The target was a VOC family protein from the Bacteroidota/Chlorobiota group. The site addressed by the binder, a nanobody, was a surface of strands and adjoining loops that mixed aromatic, aliphatic and polar side chains.

Target sequence: MAKVVHFEIPAEDPKRAVEFFSTVFGWKFNRWGENNDYYLTESGPKEEPGIEGAIMKWNHPDQPIVNTIQVEDIESTLKLIEENGGEIVVPLQTIPGVGKHCYFKDPSGFLHGAMEPEME

Starting nanobody: EVQLQASGGGLVQAGGSLRLSCAASRSVSNFLSTGWYRQAPGKQRELVASINIDGITYYPDSVKGRFAISRDNAENTVYLQMNSLKPEDTAVYYCNTRLSFGREFWGQGTQVTVSS

In silico complex, binder last:
Amino acid sequence: MAKVVHFEIPAEDPKRAVEFFSTVFGWKFNRWGENNDYYLTESGPKEEPGIEGAIMKWNHPDQPIVNTIQVEDIESTLKLIEENGGEIVVPLQTIPGVGKHCYFKDPSGFLHGAMEPEME
Amino acid sequence: EVQLQASGGGLVQAGGSLRLSCAASRSVSNFLSTGWYRQAPGKQRELVASINIDGITYYPDSVKGRFAISRDNAENTVYLQMNSLKPEDTAVYYCNTRLSFGREFWGQGTQVTVSS
């Protein structure tokens, strides 16, 4: 089963963006690491439908919102992406405490993430 | 994971030019984006140029038309060409890159000093 499990909202000023979503939508935020401009959302109880994501400092104003799809076997998924007209643009990385992640473009040229979470 | 080394700074008179280099330990074509930042004493670090995965560049108004970022995949390096330098461009310049989950990697800075 493969669902969108994470989203990334880029911002020029992440703290102002955090304030906006907190004020308008009541979201709470936890900074991921003390030195990262990456703020994880906490937008409701886990049992409510919805997904969590992050607000992050952009490096470029054209940086898009990116959804990340969780998959069971990322290695097989990468092959399928390339075989079906997609392109891996940021290669697979292993992130301690998170799992394996890449960025890819679909055949229409839009940016997405794919990940396999770290086993517990 | 990624080591970045910025170099090419120095002392230059107003109106002069410098080219900064950011050498990377990985292929620069595989970064989500690469940015050049600067920080003057007592100021916040600010973005002055970036290049995204598609090679599209961005500059804030303070440097637009004077600064140019480029990638050289053969040298595994990102450059910042700085022209028509002004004393207010005096700062330590840093390069950074973005990878998975917004992870940032920063190089050590290089000092640029523009005298009047």
């Amino acid at each position: 089963m493969a669902k969108v499990v994470h989203f990334e909202i880029p911002a020029e000023d992440p703290k102002r963006a955090v304030e906006f979503f907190s004020t308008v939508f009541g979201w709470k935020f936890n900074r991921w690491g003390e030195n990262n401009d990456y703020y994880l959302t906490e937008s409701g109880p886990k049992e409510e439908p919805g997904i969590e994501g992050a607000i992050m400092k952009w490096n470029h104003p054209d940086q898009p919102i990116v959804n990340t799809i969780q998959v069971e076997d990322i290695e097989s998924t990468l092959k399928l992406i390339e075989e079906n007209g997609g392109e891996i643009v940021v290669p697979l990385q292993t992130i301690p405490g998170v799992g394996k992640h890449c960025y890819f473009k679909d055949p229409s040229g839009f940016l997405h993430g794919a990940m396999e979470p770290e086993m517990e | 994971e990624v080591q970045l080394q910025a170099s090419g700074g120095g002392l230059v008179q107003a109106g002069g030019s410098l080219r900064l280099s950011c050498a990377a330990s990985r292929s620069v074509s595989n970064f989500l984006s690469t940015g050049w930042y600067r920080q003057a004493p007592g100021k916040q670090r600010e973005l002055v140029a970036s290049i995204n995965i598609d090679g599209i560049t961005y500059y804030p108004d303070s440097v637009k038309g004077r600064f140019a970022i480029s990638r050289d995949n053969a040298e595994n390096t990102v450059y910042l060409q700085m022209n028509s330098l002004k004393p207010e461009d005096t700062a330590v310049y840093y390069c950074n890159t973005r990878l998975s989950f917004g992870r940032e990697f920063w190089g050590q800075g290089t000092q640029v000093t523009v005298s009047s």

All structures and binding outcomes here were computed, and none was measured. Numbering runs sequentially along each chain, without an antibody scheme. Target residues are labelled as such, and all others are the nanobody's.

The first variant combined I56V in CDR2 with S100T in CDR3. The I56 backbone had hydrogen-bonded to target H60, while S100 had touched target Q93 and hydrogen-bonded to target H101. The modelled interaction got stronger, making this the current lead. V56 kept the backbone bond and also rested against target H60, and T100 lay across target V90, Q93, H101, C102 and Y103. Threonine's extra methyl group probably filled this strand surface better.

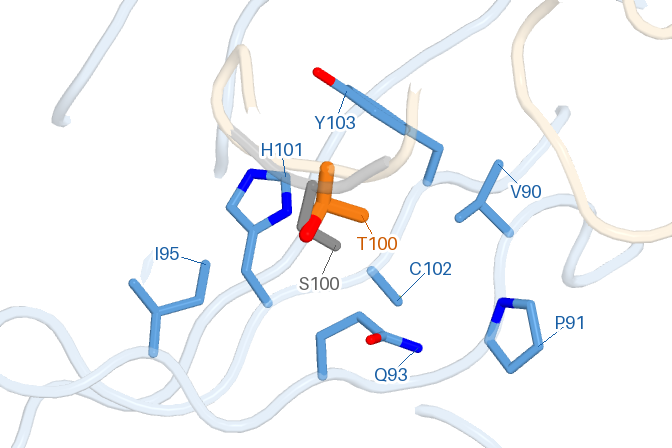
S100T beside target V90, Q93, H101, C102 and Y103, with the old side chain gray, the new one orange and target residues blue. The close-ups each come from a single predicted structure, whose polar contacts are dashed; the text counts only contacts that most of the models share.

Next came L32W with T57G. In CDR1, L32 had sat against target V90 and Y103, while T57 only grazed target H60. The pair was predicted to bind more weakly and was dropped. The tryptophan found no lasting contact, and the F101 backbone lost its bond to target Y103. The indole may have been too bulky for the space leucine occupied.

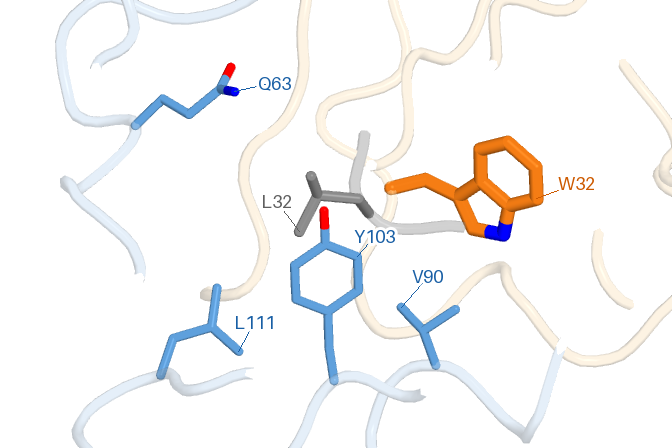
L32W with target Q63, V90, Y103 and L111.

Y58H and F101Y exchanged one ring for another at each position. Y58 had leaned on target H60 and P61, and F101 had nestled among target H6, W32, Y38, I95, V98 and H101. Predicted binding was essentially unchanged, so the current lead stayed. H58 kept the same partners. Y101 gave up target Y38 and the backbone bond to target Y103, while L99 picked up target V90 and Q93. Both positions seemed to tolerate a related ring.

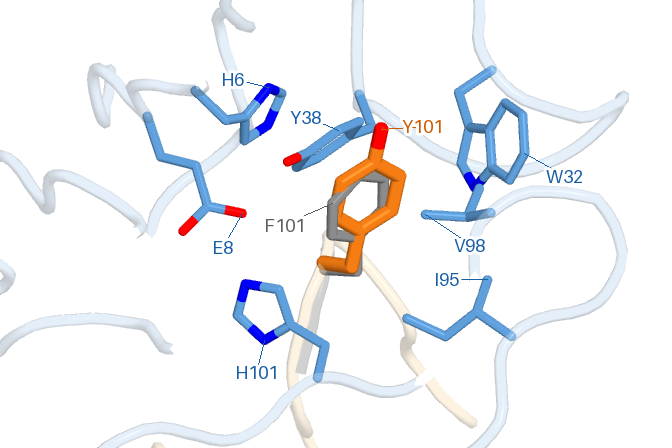
F101Y among target H6, W32, Y38, I95, V98 and H101.

F31P, R98I, F101H and G102E were made together. R98 had bonded to the backbone of target K57 and touched target N59, and F101 had filled its largely hydrophobic pocket. F31 had brushed target V90, and G102 lay near target E8 and Y103. The set was computed to be strongly unfavorable and was discarded. No reliable binding arrangement emerged, so contacts could not identify a cause, though placing glutamate near target E8 was one plausible cost.

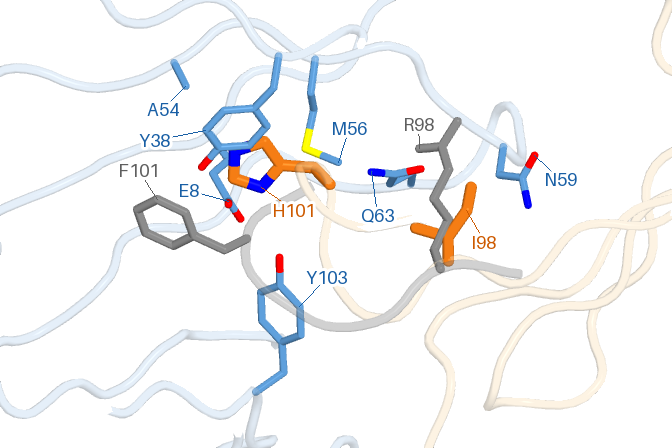
F101H and R98I laid onto the earlier design's pose, with target E8, Y38, M56, N59 and Y103.

Another variant paired N52S with the reversion T100S. N52 had touched target H60, and T100 had covered the strands around target H101. The modelled interaction got much weaker. S52 still reached target H60, but S100 held only target H101, and F101 lost its backbone bond to target Y103. This pointed toward the missing methyl group without excluding a cost from N52S.

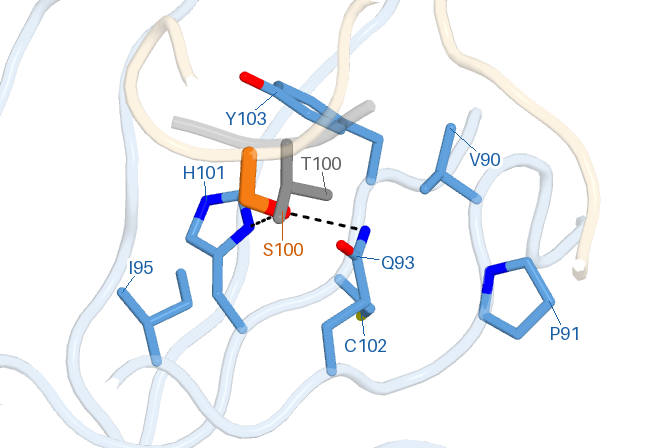
T100S with target V90, Q93, H101, C102 and Y103.

F31S and D54E replaced a residue at the edge of target V90 and one that formed a salt bridge with target K105. Binding was predicted to be far weaker. E54 kept the bridge, but R98 lost its bond to target K57, and T100 slipped off target V90 and C102. The longer acid may have shifted the nanobody, or F31 may have supported CDR1 from within. The contacts did not explain so large a loss.

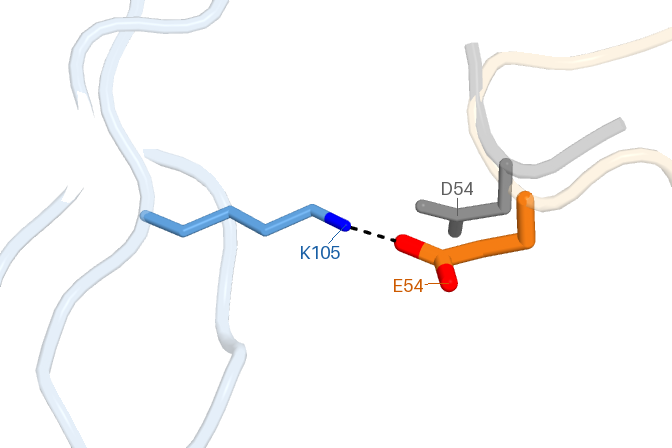
D54E beside target K105.

S33G came with R98Y. S33 had hydrogen-bonded to target N59, and R98 to the backbone of target K57. This combination was computed to be unfavorable, and the current lead again stood. G33 had no stable partner, while Y98 lay against target M56 and N59. The ring's packing apparently did not repay the lost hydrogen bonds.

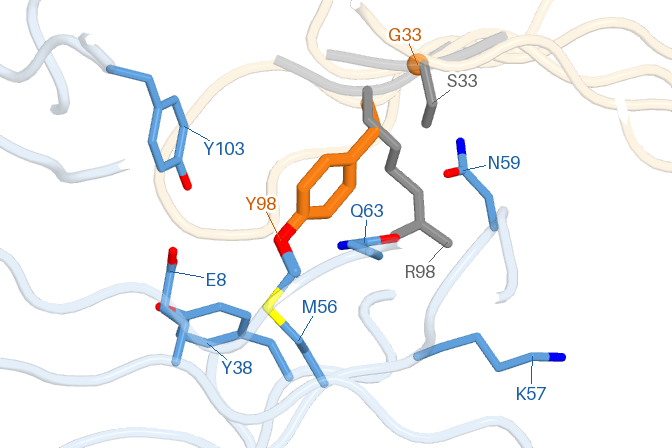
R98Y and S33G with target M56, K57, N59 and Q63.

N30G, R98M, L99A and E104Q followed as a group. N30 had rested on target P91, and R98 had engaged target K57 and N59. L99 had only skimmed target V90, Q93 and Y103, as E104 had target N35 and D37. The variant was predicted to bind more tightly and became the current lead. M98 settled against target M56 and N59, Q104 hydrogen-bonded with target N36, and the G102 backbone gained a bond to target Y103. G30 and A99 made only glancing contact. Methionine plausibly suited its nonpolar neighbor, and a neutral amide the vicinity of acidic target D37, but no swap was tested alone.

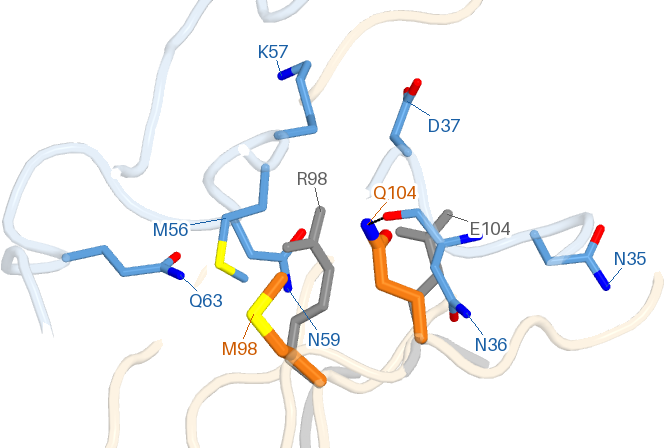
R98M and E104Q with target N35, N36, D37, M56, K57 and N59.

T34I and G35A altered adjacent CDR1 residues that had scarcely reached target N59. The modelled interaction strengthened, and both swaps joined the current lead. I34 had no persistent target contact and A35 remained marginal, but framework L47 now met target N59. The benefit was probably indirect, perhaps through firmer packing within the nanobody.

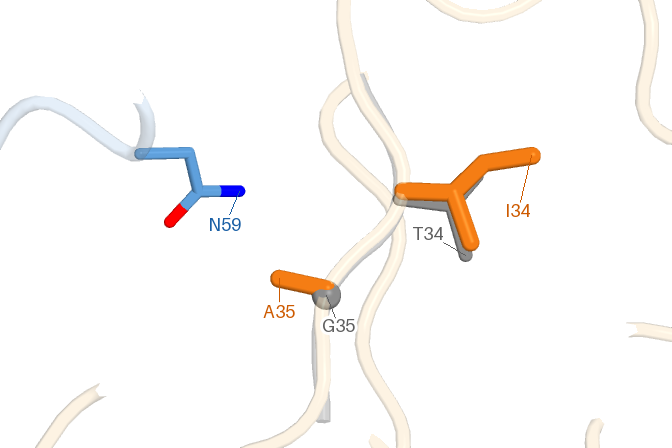
G35A and T34I near target N59.

A35T was then combined with R103P. A35 had bordered target N59, while R103 had lain on target W32 and I95 and hydrogen-bonded to target Q93. The result was computed to be highly unfavorable. T35 bonded to the backbone of target N59, but S33 and N96 lost their bonds to that residue. P103 touched target W32, N36 and Y38. Threonine may have disturbed an established polar network, and proline may have bent CDR3.

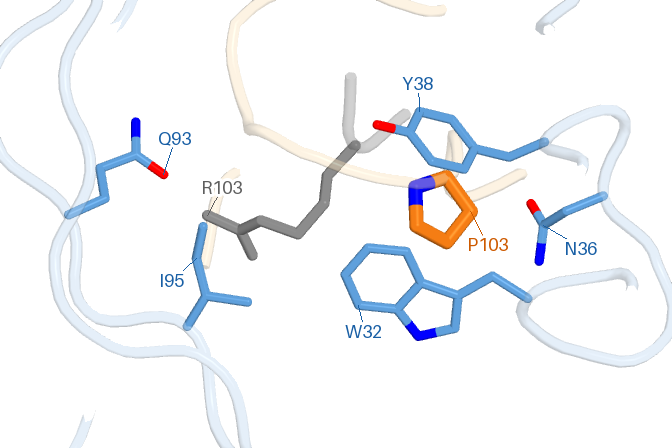
R103P with target W32, N36, Y38, Q93 and I95.

F101Q and Q104S changed the ring in the pocket around target W32 and the amide that engaged target N36. Predicted binding weakened. Q101 packed only against target I95 and H101, and S104 retained just its own backbone bond to target N36. A flexible polar chain was likely a poor substitute for a ring among the target's aromatics.

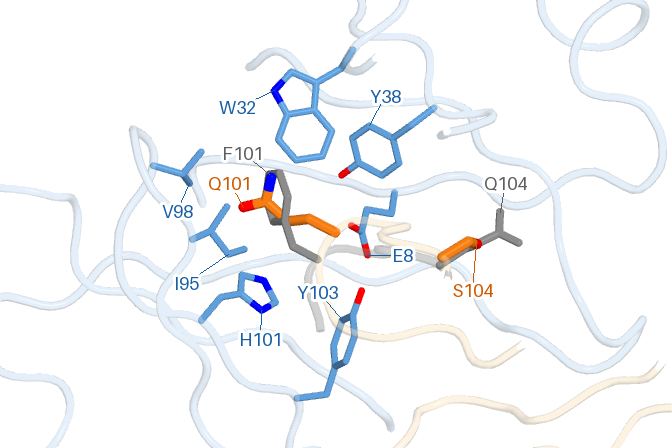
F101Q and Q104S with target W32, Y38, I95, V98, H101 and Y103.

In the variant carrying F31N and T100G, the old phenylalanine had barely met target V90. T100 had by now added hydrogen bonds to target H101 and C102 alongside its packing. The modelled interaction got weaker. N31 stayed peripheral, G100 only grazed the strands, and backbone bonds from F101 and G102 to target H101 and Y103, respectively, disappeared. Threonine seemed to help hold its neighbors in register.

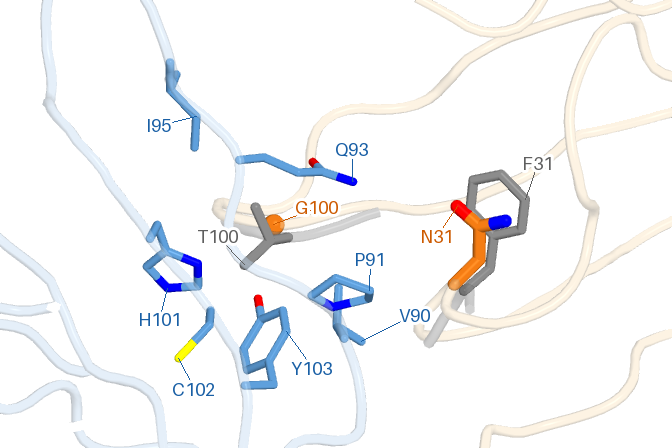
T100G and F31N with target V90, Q93, H101, C102 and Y103.

G30L was paired with N52D. G30 had hovered by target V89, V90 and P91, and N52 had pressed against target H60. The nanobody was expected to bind more weakly. L30 gained contact with target P91, but D52 drifted from target H60 and V56 lost its backbone bond there. The added charge may have unsettled CDR2's hold on that loop.

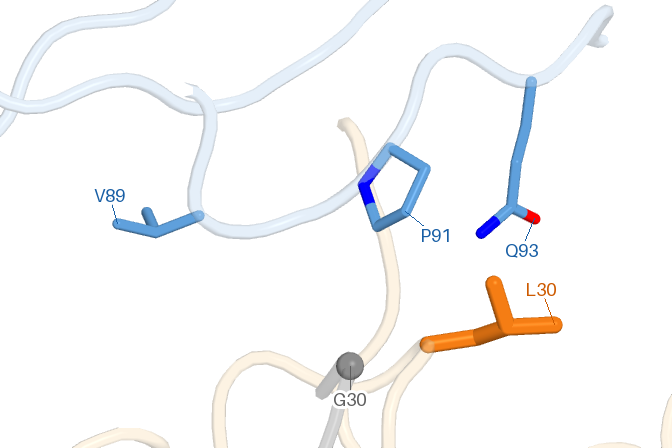
G30L beside target V89, P91 and Q93.

S33K, D54T, T100L and G102N spanned the three CDRs. The old residues had made polar links to target N59, K105, H101 and Y103, respectively. Together the swaps were computed to be very unfavorable. The complex was too uncertain for new contacts to be read. Crowding by larger side chains and removal of the salt bridge were both plausible causes.

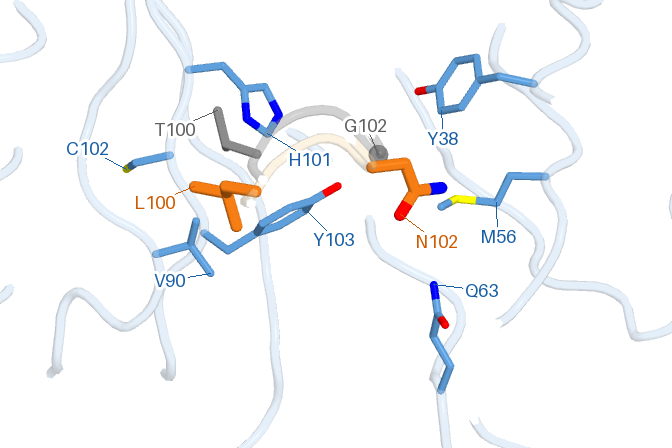
T100L and G102N laid onto the earlier design's pose, with target Y38, M56, V90, H101, C102 and Y103.

L32Y and Y58R came next. L32 had fitted against target V90, Y103 and L111, and Y58 against target H60 and P61. This variant was predicted to bind more weakly. R58 kept those contacts and added a salt bridge to target D62. Y32, however, touched target Q63 and L111 while leaving target V90 and Y103, and Q104 lost its bonds to target N36. As with tryptophan, a large ring seemed ill suited to position 32.

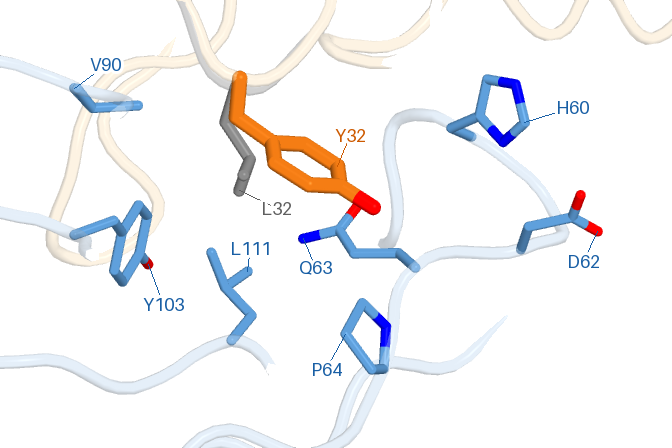
L32Y with target Q63, V90, Y103 and L111.

S50I was tried with R103K. S50 had bonded to the backbone of target N59, and R103 had engaged target W32, Q93 and I95. Modelled binding became far weaker, with no dependable placement of the nanobody. Lysine preserved the charge, so a branched hydrocarbon replacing the hydroxyl by target N59 was the likelier cause, though this remained a guess.

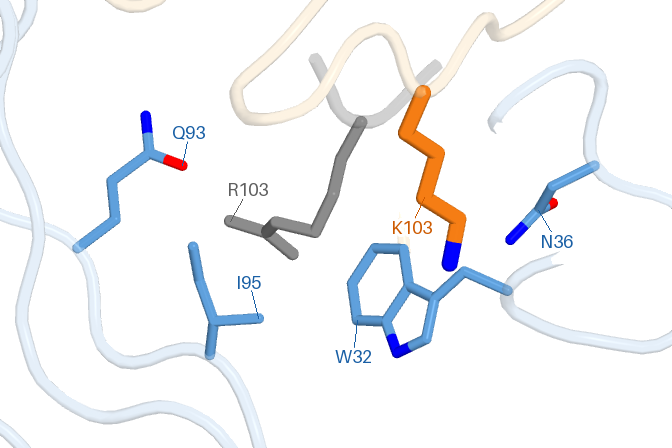
R103K with target W32, N36, Q93 and I95.

V56R accompanied the reversions G30N, M98R and T100S. The V56 backbone had bonded to target H60, G30 had skirted target P91, M98 had touched target M56 and N59, and T100 had gripped the strand at target H101. The set was computed to be unfavorable. N30 regained target P91, R56 formed a salt bridge with target D62, and R98 bonded to target K57 and N59. Yet S100 reached only target H101, and L32 lost target V90 and L111. The new polar links apparently did not offset the lost packing.

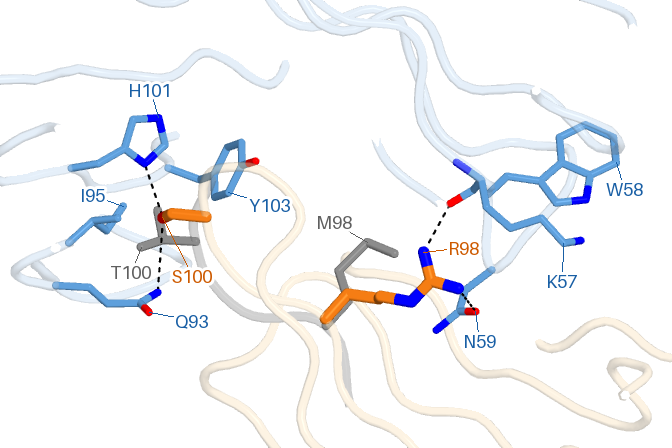
T100S and M98R with target K57, N59, Q93, H101 and Y103.

T100L and R103V put aliphatic side chains where T100 had hydrogen-bonded to target H101 and C102, and R103 to target Q93. The modelled interaction weakened sharply. L100 touched a broad stretch of the strands but made no hydrogen bonds, and V103 kept only target W32. The backbone links from F101 to target H101 and from G102 to target Y103 also broke. Wider contact seemed no replacement for a precise polar fit.

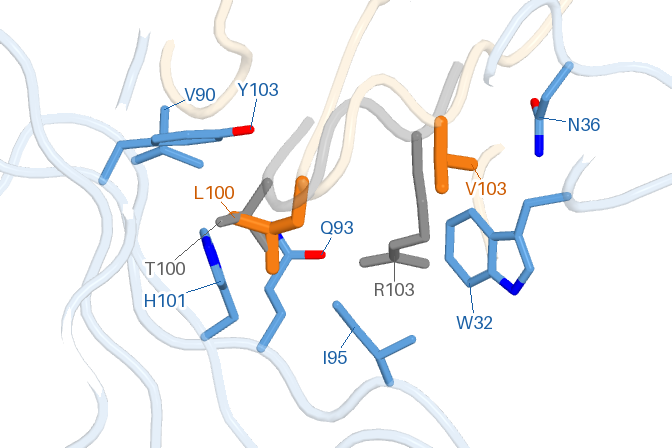
T100L and R103V with target W32, V90, Q93, I95, H101 and Y103.

V56R was also tried with R103Q. V56 had met target H60 through its backbone, and R103 had contacted target W32, I95 and Q93. Predicted binding held about level, and the current lead was kept. Q103 reproduced arginine's contacts, suggesting that a positive charge was not essential there. R56 again reached target D62, with no evident net gain.

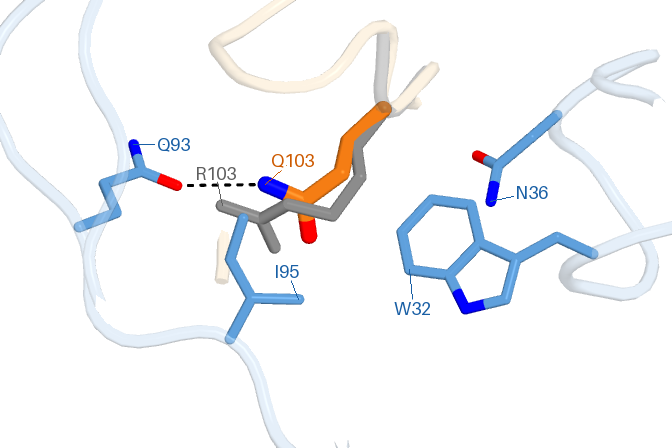
R103Q with target W32, N36, Q93 and I95.

The best design was the lead reached with T34I and G35A, which also carried N30G, I56V, R98M, L99A, S100T and E104Q. It was predicted to bind far more tightly than the starting nanobody, with a confidently modelled interface.

Final nanobody: EVQLQASGGGLVQAGGSLRLSCAASRSVSGFLSIAWYRQAPGKQRELVASINIDGVTYYPDSVKGRFAISRDNAENTVYLQMNSLKPEDTAVYYCNTMATFGRQFWGQGTQVTVSS

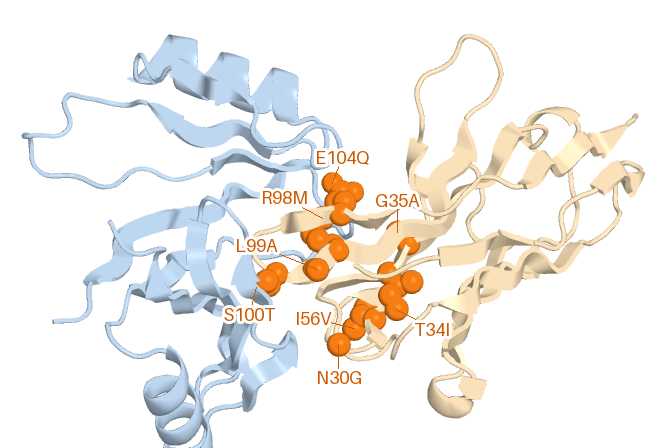
The final complex, with the target pale blue, the nanobody pale orange and side chains that differ from the start as orange spheres.

Because swaps always came in groups, the preferences at single positions remained inferences. In CDR3, the predictions favored threonine at 100, which both packed and hydrogen-bonded along target H101 to Y103. They favored phenylalanine or tyrosine at 101 in the pocket by target W32 and I95, followed by glycine at 102 and a long polar side chain at 103. Methionine at 98 near target M56 and glutamine at 104 near target N36 completed the preferred loop.

Elsewhere, the predictions favored an intact polar ring of S33, Y37, S50 and N96 around target N59, with isoleucine at 34 and a small alanine at 35. They also favored leucine at 32, asparagine at 52 beside target H60, and aspartate at 54 facing target K105. They went against variants with large rings at 32, added bulk at 33, 35 or 50, or serine, glycine or leucine at 100, and extra salt bridges to target D62 brought no predicted gain.